The target is the IraD/Gp25-like domain-containing protein from Desulfurobacterium indicum.

Target sequence: MVEGIEDLRQRVRIVLETPKGFDPHRPEFGSNIWQWLDRPFTEAMPNVIAEAYEAIERWITDFKVSQIKVEEANENGRFFFSIRGIWNGEAVEVEV

Starting nanobody, numbered sequentially along the chain: EVQLVESGGGLVQAGGSLRLSCVASGINANLYFMAWYRQPPGNERDWVATIFRDGTSYADSVKGRFTVSRDNAKNTLYLQMNSLEPEDTATYYCWDRNDNIWGQGTLVTVSS

Co-folded model of the target and the binder:
Amino acid sequence: MVEGIEDLRQRVRIVLETPKGFDPHRPEFGSNIWQWLDRPFTEAMPNVIAEAYEAIERWITDFKVSQIKVEEANENGRFFFSIRGIWNGEAVEVEV
Amino acid sequence: EVQLVESGGGLVQAGGSLRLSCVASGINANLYFMAWYRQPPGNERDWVATIFRDGTSYADSVKGRFTVSRDNAKNTLYLQMNSLEPEDTATYYCWDRNDNIWGQGTLVTVSS
């Protein structure tokens, strides 16, 4: 059973890692962050931030995001995020 | 068409501060997803900071020193730069993600 902030972190991870269209019952669920993985960092960063923000704003409505930090992909070809915001009236930071 | 004009660049000594402005004009101009970039002399353009609806994001090299903000009444994006270092010397550009439009840039020179 996943509770509290860990539940929020897992929900954020899922929405950012799920490509849009992957769930046929919810074709708009997810993000298109994946399309930026092979692009230069300077081109990718504002777009990755925008994709992440829009996905969370749409699908994780109890989390009001104020800051997003993006680390470039590791050897597994993914971005890492540190996301700060307000959840249930508390300032929190989740890492995904 | 949206147009972006940067201003506020100049010569400043290390440790100093400078505030850049980016004025957006045009029909339906908005500052919803905007970014600052910089291009050091002889180098590639590099991302500095992004502002989105209710938040911001910064490159590690400027975090804690630079602050991006927006004044929607004036259609102006700002970059407050504190604790400037010679490595911050660059032409600074604003970018509007919605229309994929760049300004023409403003030069910042930080002397030691």
């Amino acid at each position: 059973m996943v509770e509290g902030i860990e539940d929020l972190r897992q929900r954020v991870r899922i929405v950012l890692e799920t490509p849009k269209g992957f769930d046929p019952h919810r074709p708009e669920f997810g993000s298109n962050i994946w399309q930026w993985l092979d692009r230069p960092f300077t081109e990718a960063m504002p777009n990755v931030i925008a994709e992440a923000y829009e996905a969370i704003e749409r699908w994780i409505t109890d989390f009001k995001v104020s800051q997003i930090k993006v680390e470039e992909a590791n050897e597994n070809g993914r971005f890492f995020f540190s996301i700060r915001g307000i959840w249930n009236g508390e300032a929190v930071e989740v890492e995904v | 068409e949206v147009q972006l004009v940067e201003s506020g660049g100049g010569l400043v000594q290390a440790g100093g501060s400078l505030r850049l402005s980016c004025v957006a004009s045009g029909i339906n101009a908005n500052l919803y997803f905007m970014a600052w970039y910089r291009q050091p002399p002889g180098n590639e353009r590099d991302w500095v900071a992004t502002i989105f609806r209710d938040g911001t994001s910064y490159a590690d090299s400027v975090k804690g020193r630079f602050t991006v903000s927006r004044d929607n009444a004036k259609n102006t994006l700002y970059l407050q730069m504190n604790s400037l270092e010679p490595e911050d010397t660059a032409t600074y550009y604003c970018w509007d993600r919605n229309d994929n439009i760049w300004g023409q840039g403003t030069l910042v020179t930080v002397s030691s």

Every structure and binding outcome described here comes from computation, and none from measurement.

The first candidate is F33H+G55A. In the nanobody's CDR1, F33 rests against target helix residues A50, Y53 and E54, while G55 in CDR2 grazes target S66. The pair is predicted to be harmful, and no reliable binding pose emerges. A smaller, more polar histidine may cover the helix less well than phenylalanine, but this candidate cannot separate the mutations. The starting design remains the current lead.

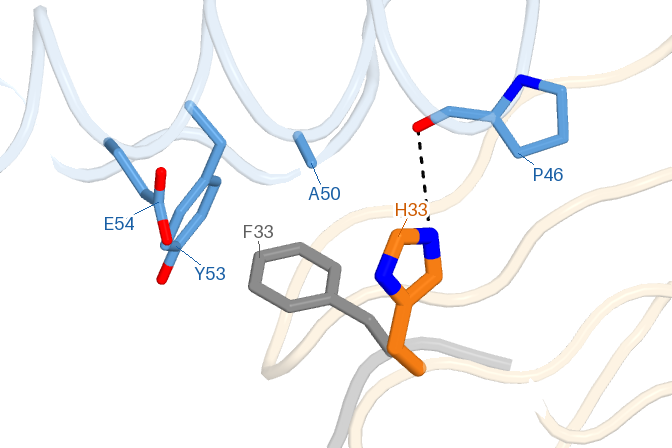
F33H beside target P46, A50, Y53 and E54, with the old side chain gray, the new one orange and target residues blue. Here and below, any dashes link polar atoms that lie close in one sampled model; the text counts only contacts that most of the models share.

R53H+D54R alters neighboring CDR2 residues. Binder R53 lies against target Y53 and forms a salt bridge with E57, whereas binder D54 only brushes target Y53, V65 and S66. Predicted affinity is far lower, and the pose is uncertain. Histidine is short and mostly uncharged, so it probably cannot maintain the salt bridge, and the bulky new arginine may add to the cost.

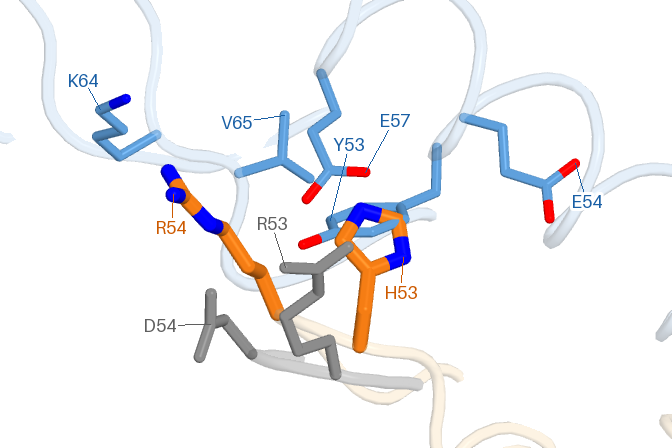
R53H+D54R overlaid on the lead's pose, near target Y53, E54, E57, K64 and V65.

N30S changes a CDR1 residue that has no consistent contact with the target. The mutation is predicted to be harmless, with no clear gain. Serine also stays out of the interface, which likely explains the indifference, and the current lead is unchanged.

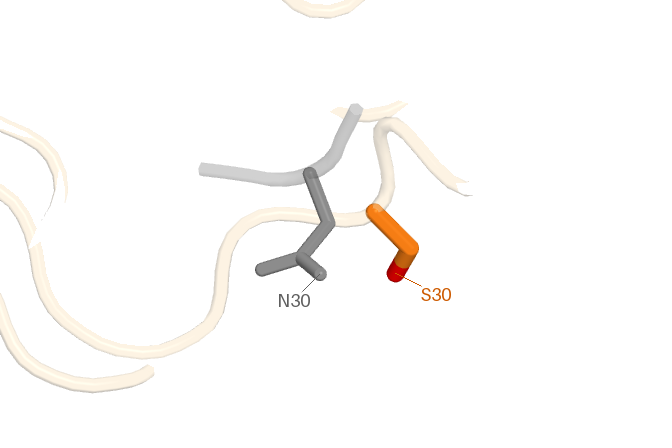
N30S, with no target residue near enough to draw.

In T50I+R97G, the CDR2 threonine being replaced touches target I49. The CDR3 arginine hydrogen-bonds to target N47, leans on A50 and pairs with the charge of E54. The combination is predicted to destabilize the complex severely and yields no dependable pose. Glycine cannot supply any of those side-chain interactions, although the larger isoleucine could also be responsible.

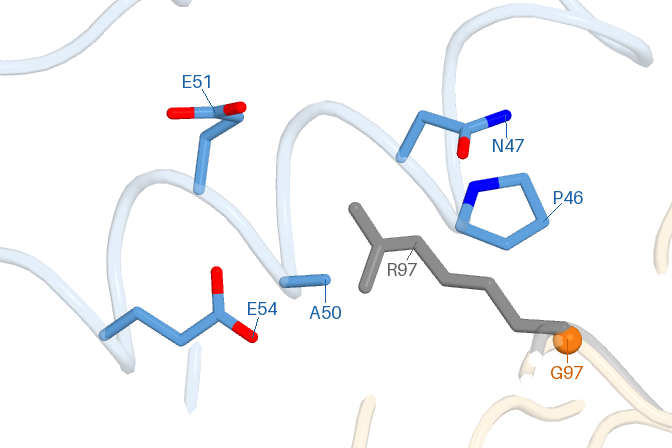
R97G overlaid on the lead's pose, near target P46, N47, A50, E51 and E54.

F52P replaces a CDR2 ring that sits among target I49, Y53, V65 and I68, where helix meets strand. It is predicted to be damaging, and the nanobody cannot be placed with confidence. Proline restricts the backbone and lacks an amide hydrogen, so it may distort the loop.

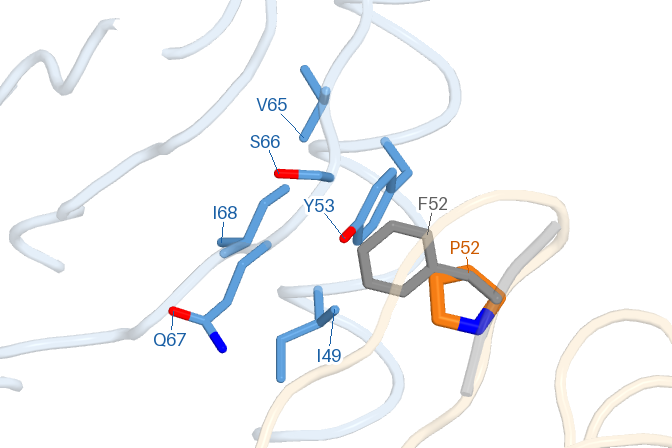
F52P near target I49, Y53, V65, S66, Q67 and I68.

F52V+D54T changes the same ring together with binder D54, which skims target Y53, V65 and S66. Predicted affinity is higher, and this candidate becomes the current lead. V52 touches only target Y53, but T54 now hydrogen-bonds to that tyrosine through both backbone and side chain, and also to the backbone of target V65. A smaller residue at 52 may let the loop settle where a neutral hydroxyl can make these bonds, though neither mutation is tested alone.

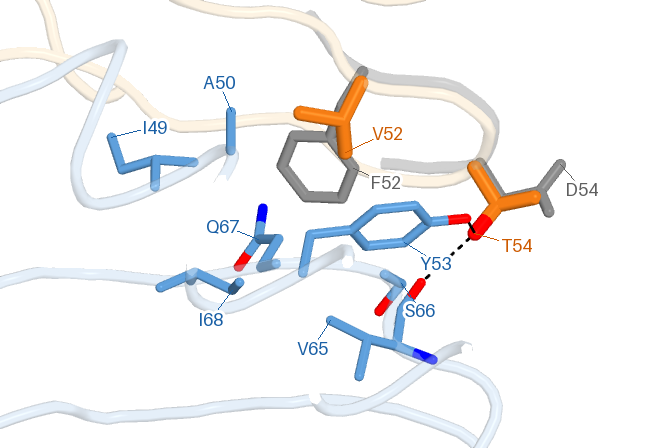
F52V+D54T near target I49, A50, Y53 and V65 through I68.

Next comes T50K, at a binder threonine that contacts target P46 and I49 in the current lead. This is predicted to be very harmful, leaving no trustworthy pose. A long, charged lysine probably fits poorly against this nonpolar patch, where it would shed water without finding a compensating charge.

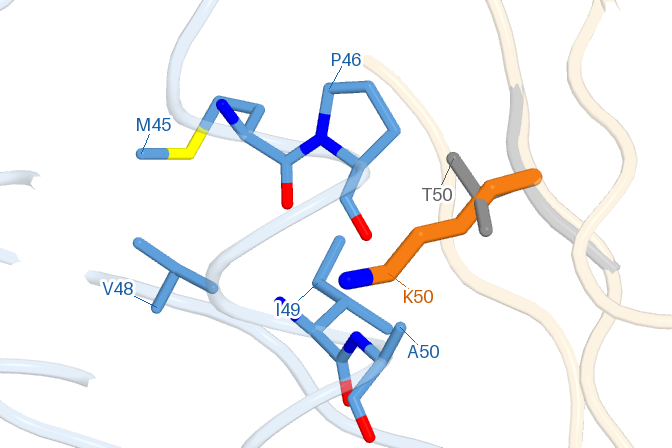
T50K overlaid on the lead's pose, near target M45, P46, V48, I49 and A50.

N30S+S57A combines the earlier CDR1 mutation, at a site away from the interface, with a change to binder S57, which touches target I49 and hydrogen-bonds to the backbone of I68. The pair is predicted to stabilize the complex, and both are carried into the current lead. A57 gives up the hydrogen bond but stays against I49. Binder Y37 gains packing with target T42 as W47 loses it, and binder T54 gains packing with target Y53. Since N30S alone made little difference earlier, alanine is the likelier contributor, perhaps because a methyl group suits the neighboring isoleucine.

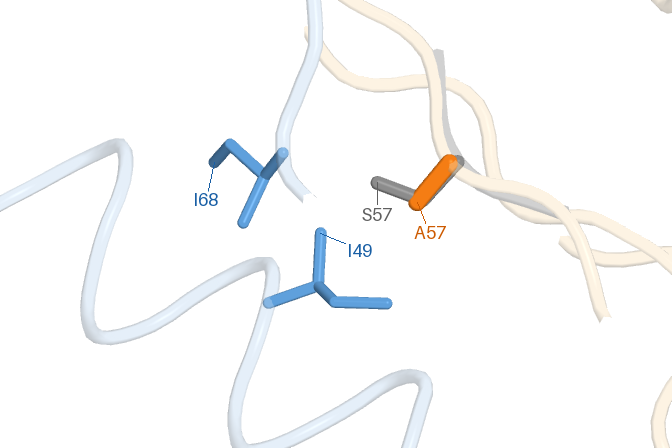
S57A beside target I49 and I68.

G55W puts the largest side chain on a CDR2 glycine that lightly touches target Y53, V65 and S66. Predicted affinity falls sharply, and no convincing pose is found. The loop likely runs too close to the target here to accommodate an indole ring.

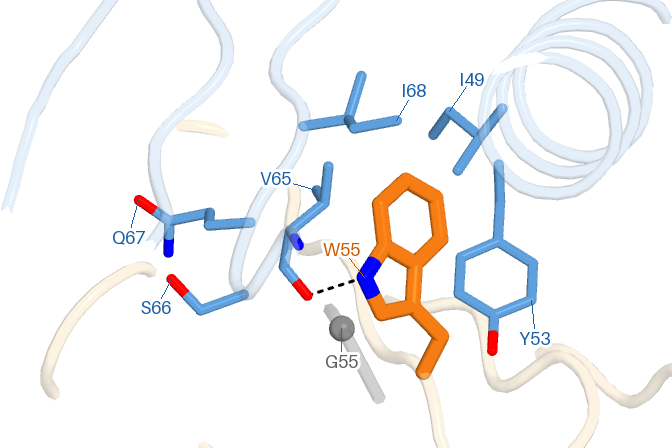
G55W near target I49, Y53 and V65 through I68.

V52F+T54D restores the starting residues at both positions. In the current lead, both contact target Y53, and T54 hydrogen-bonds to it and to the backbone of V65. The reversal is predicted to be highly damaging. F52 recovers its contacts with target I49, V65 and I68, but D54 merely grazes S66, and the hydrogen bonds at 54 vanish. Binder W47 and T50 also lose touch with target F41 and P46, respectively. Broader packing by the ring apparently cannot make up for these losses.

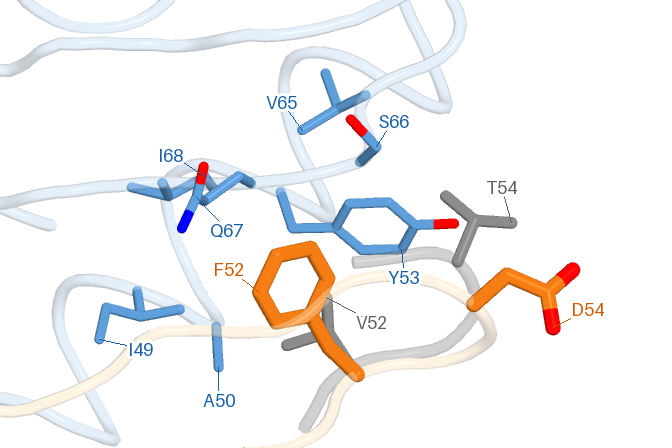
V52F+T54D near target I49, A50, Y53 and V65 through I68.

V52T+R53Y changes both V52 and R53, binder residues that rest on target Y53, with the arginine also bridging to E57. Together they are predicted to destabilize the complex greatly, and the pose is unresolved. Tyrosine has no positive charge to offer E57, and threonine makes a nonpolar contact more polar. Either could matter.

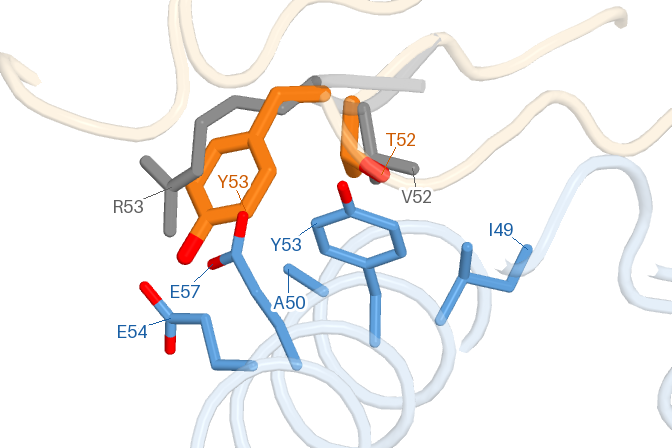
V52T+R53Y overlaid on the lead's pose, near target I49, A50, Y53, E54 and E57.

R53T changes that arginine alone, with its contacts to target Y53 and E57. Predicted affinity is much lower. Threonine still touches the tyrosine, but the salt bridge is gone. This points to the charge pair as an important part of the interface and fits the earlier histidine and tyrosine candidates.

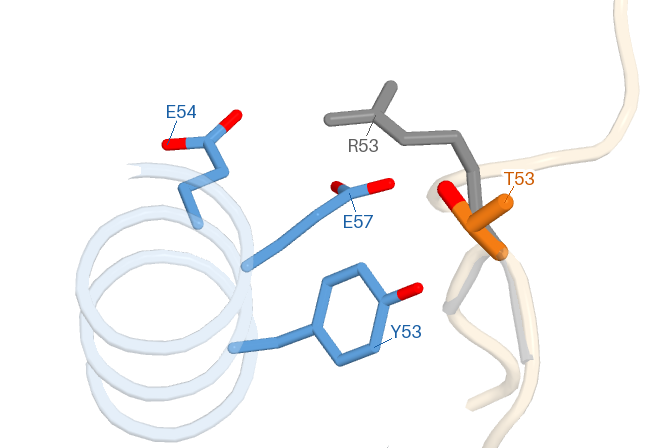
R53T beside target Y53, E54 and E57.

G55V returns to the binder glycine that just reaches target Y53, V65 and S66. The mutation is predicted to be harmful. Valine packs against target Y53 and the strand from V65 to I68, and binder W47 regains T42. However, binder F33 loses its contact with target Y53, and T54 loses its hydrogen bonds to that residue. The branched side chain seems to gain contacts by displacing more useful ones.

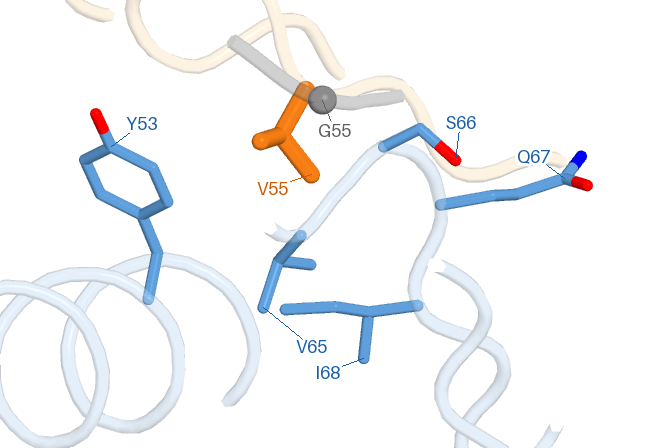
G55V near target Y53 and V65 through I68.

F33W+T50V alters two binder residues facing the target helix: F33 over A50, Y53 and E54, and T50 over P46 and I49. The prediction is of severe damage, with no settled pose. Tryptophan may be too large, or the threonine hydroxyl may matter, as valine is nearly the same shape. Their effects cannot be told apart.

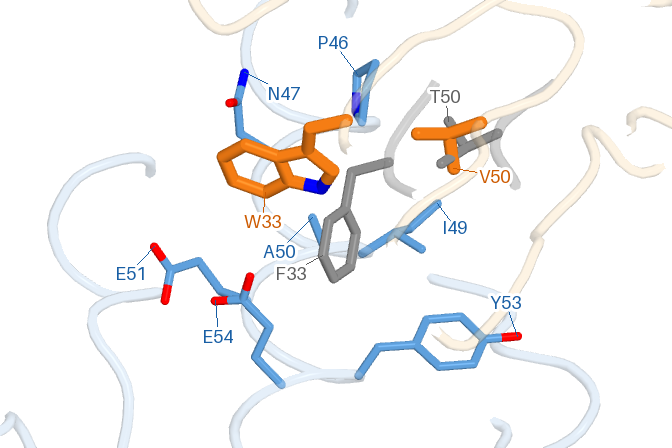
F33W+T50V near target P46, N47, I49, A50, E51, Y53 and E54.

R53T+T56P replaces the arginine that engages target Y53 and E57, along with binder T56, whose backbone hydrogen-bonds to the backbones of target S66 and I68. This is predicted to be strongly destabilizing, and the model offers no firm pose. Proline cannot donate a backbone hydrogen bond and would probably disrupt the strand pairing. R53T is already very costly alone, however, so proline's share is unknown.

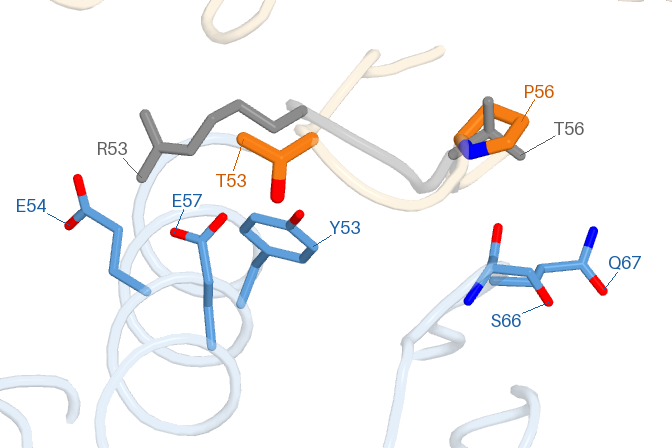
R53T+T56P overlaid on the lead's pose, near target Y53, E54, E57, S66 and Q67.

G55A, now on its own, adds just a methyl group where the binder glycine skirts target Y53, V65 and S66. It is predicted to be tolerated, without a clear benefit, so the current lead keeps glycine. Alanine packs on those same residues and binder W47 regains target T42. Meanwhile F33 and T54 lose packing with target Y53, as well as T54's backbone hydrogen bond to it. Gains and losses seem to cancel, and the predicted cost at 55 grows from alanine through valine to tryptophan. This also casts suspicion on F33H in the first candidate, though that had a different parent.

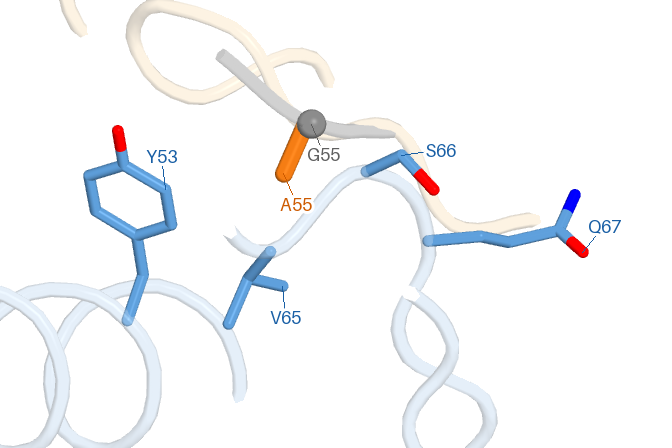
G55A near target Y53, V65, S66 and Q67.

Y32D replaces a CDR1 tyrosine that makes no lasting contact with the target. It is predicted to be advantageous and joins the current lead. The aspartate makes no lasting contact either, so the contacts do not explain the gain.

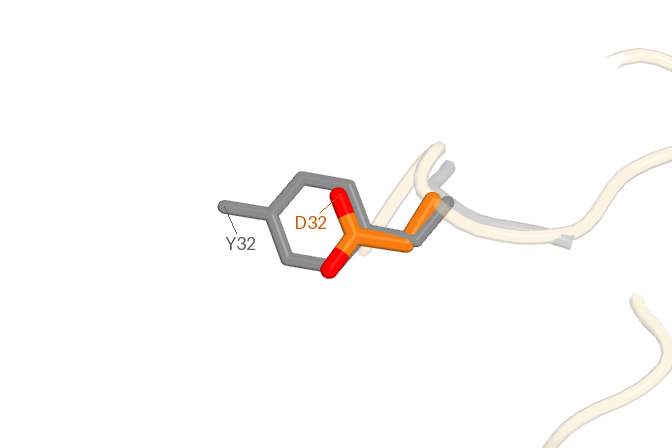
Y32D, with no target residue near enough to draw.

The best design overall carries N30S+Y32D+F52V+D54T+S57A. Its predicted affinity is far higher than that of the starting nanobody, and its interface is modelled with confidence.

Final sequence: EVQLVESGGGLVQAGGSLRLSCVASGINASLDFMAWYRQPPGNERDWVATIVRTGTAYADSVKGRFTVSRDNAKNTLYLQMNSLEPEDTATYYCWDRNDNIWGQGTLVTVSS

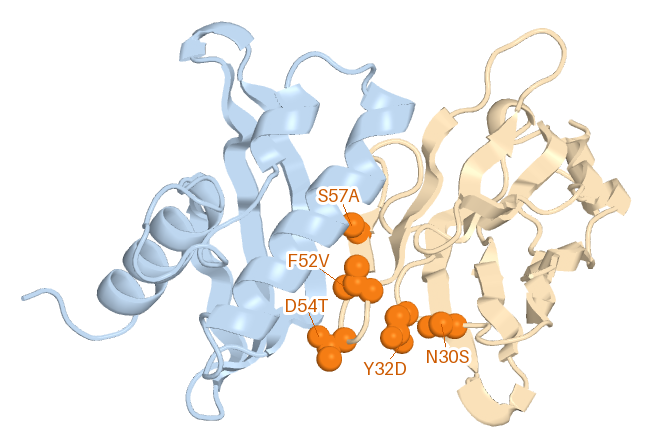
The whole final complex, with the target pale blue, the binder pale orange and side chains that differ from the start as orange spheres.

The predictions favor a binder that covers the target's helical surface from F41 to E57 while pairing with the nearby strand. Binder Y37, W47 and W95 cover target P46, with W47 also reaching F41, T42, M45 and I49. None of these is mutated, so their importance is inferred from structure alone. Around target I49, compact residues are preferred: threonine at binder position 50 and probably alanine at 57.

Target Y53 is the hub, contacted by binder F33, V52, R53 and T54. The favored arrangement keeps phenylalanine at 33 and pairs a small nonpolar residue at 52 with a neutral hydrogen-bonding one at 54. Arginine at 53 supplies the charge for target E57. Binder R97, now paired with target E51 and still bonded to N47, also looks worth keeping, as does a backbone at 56 that can bond to target S66 and I68, although neither is tested alone. Aspartate at 32 is favored for reasons that remain unclear.

The predictions argue against removing the charge at 53, placing lysine at 50 or proline at 52, restoring the F52 and D54 pair, or putting anything larger than alanine at 55. On this target, extra packing appears to be a poor trade when it costs the hydrogen bonds around Y53.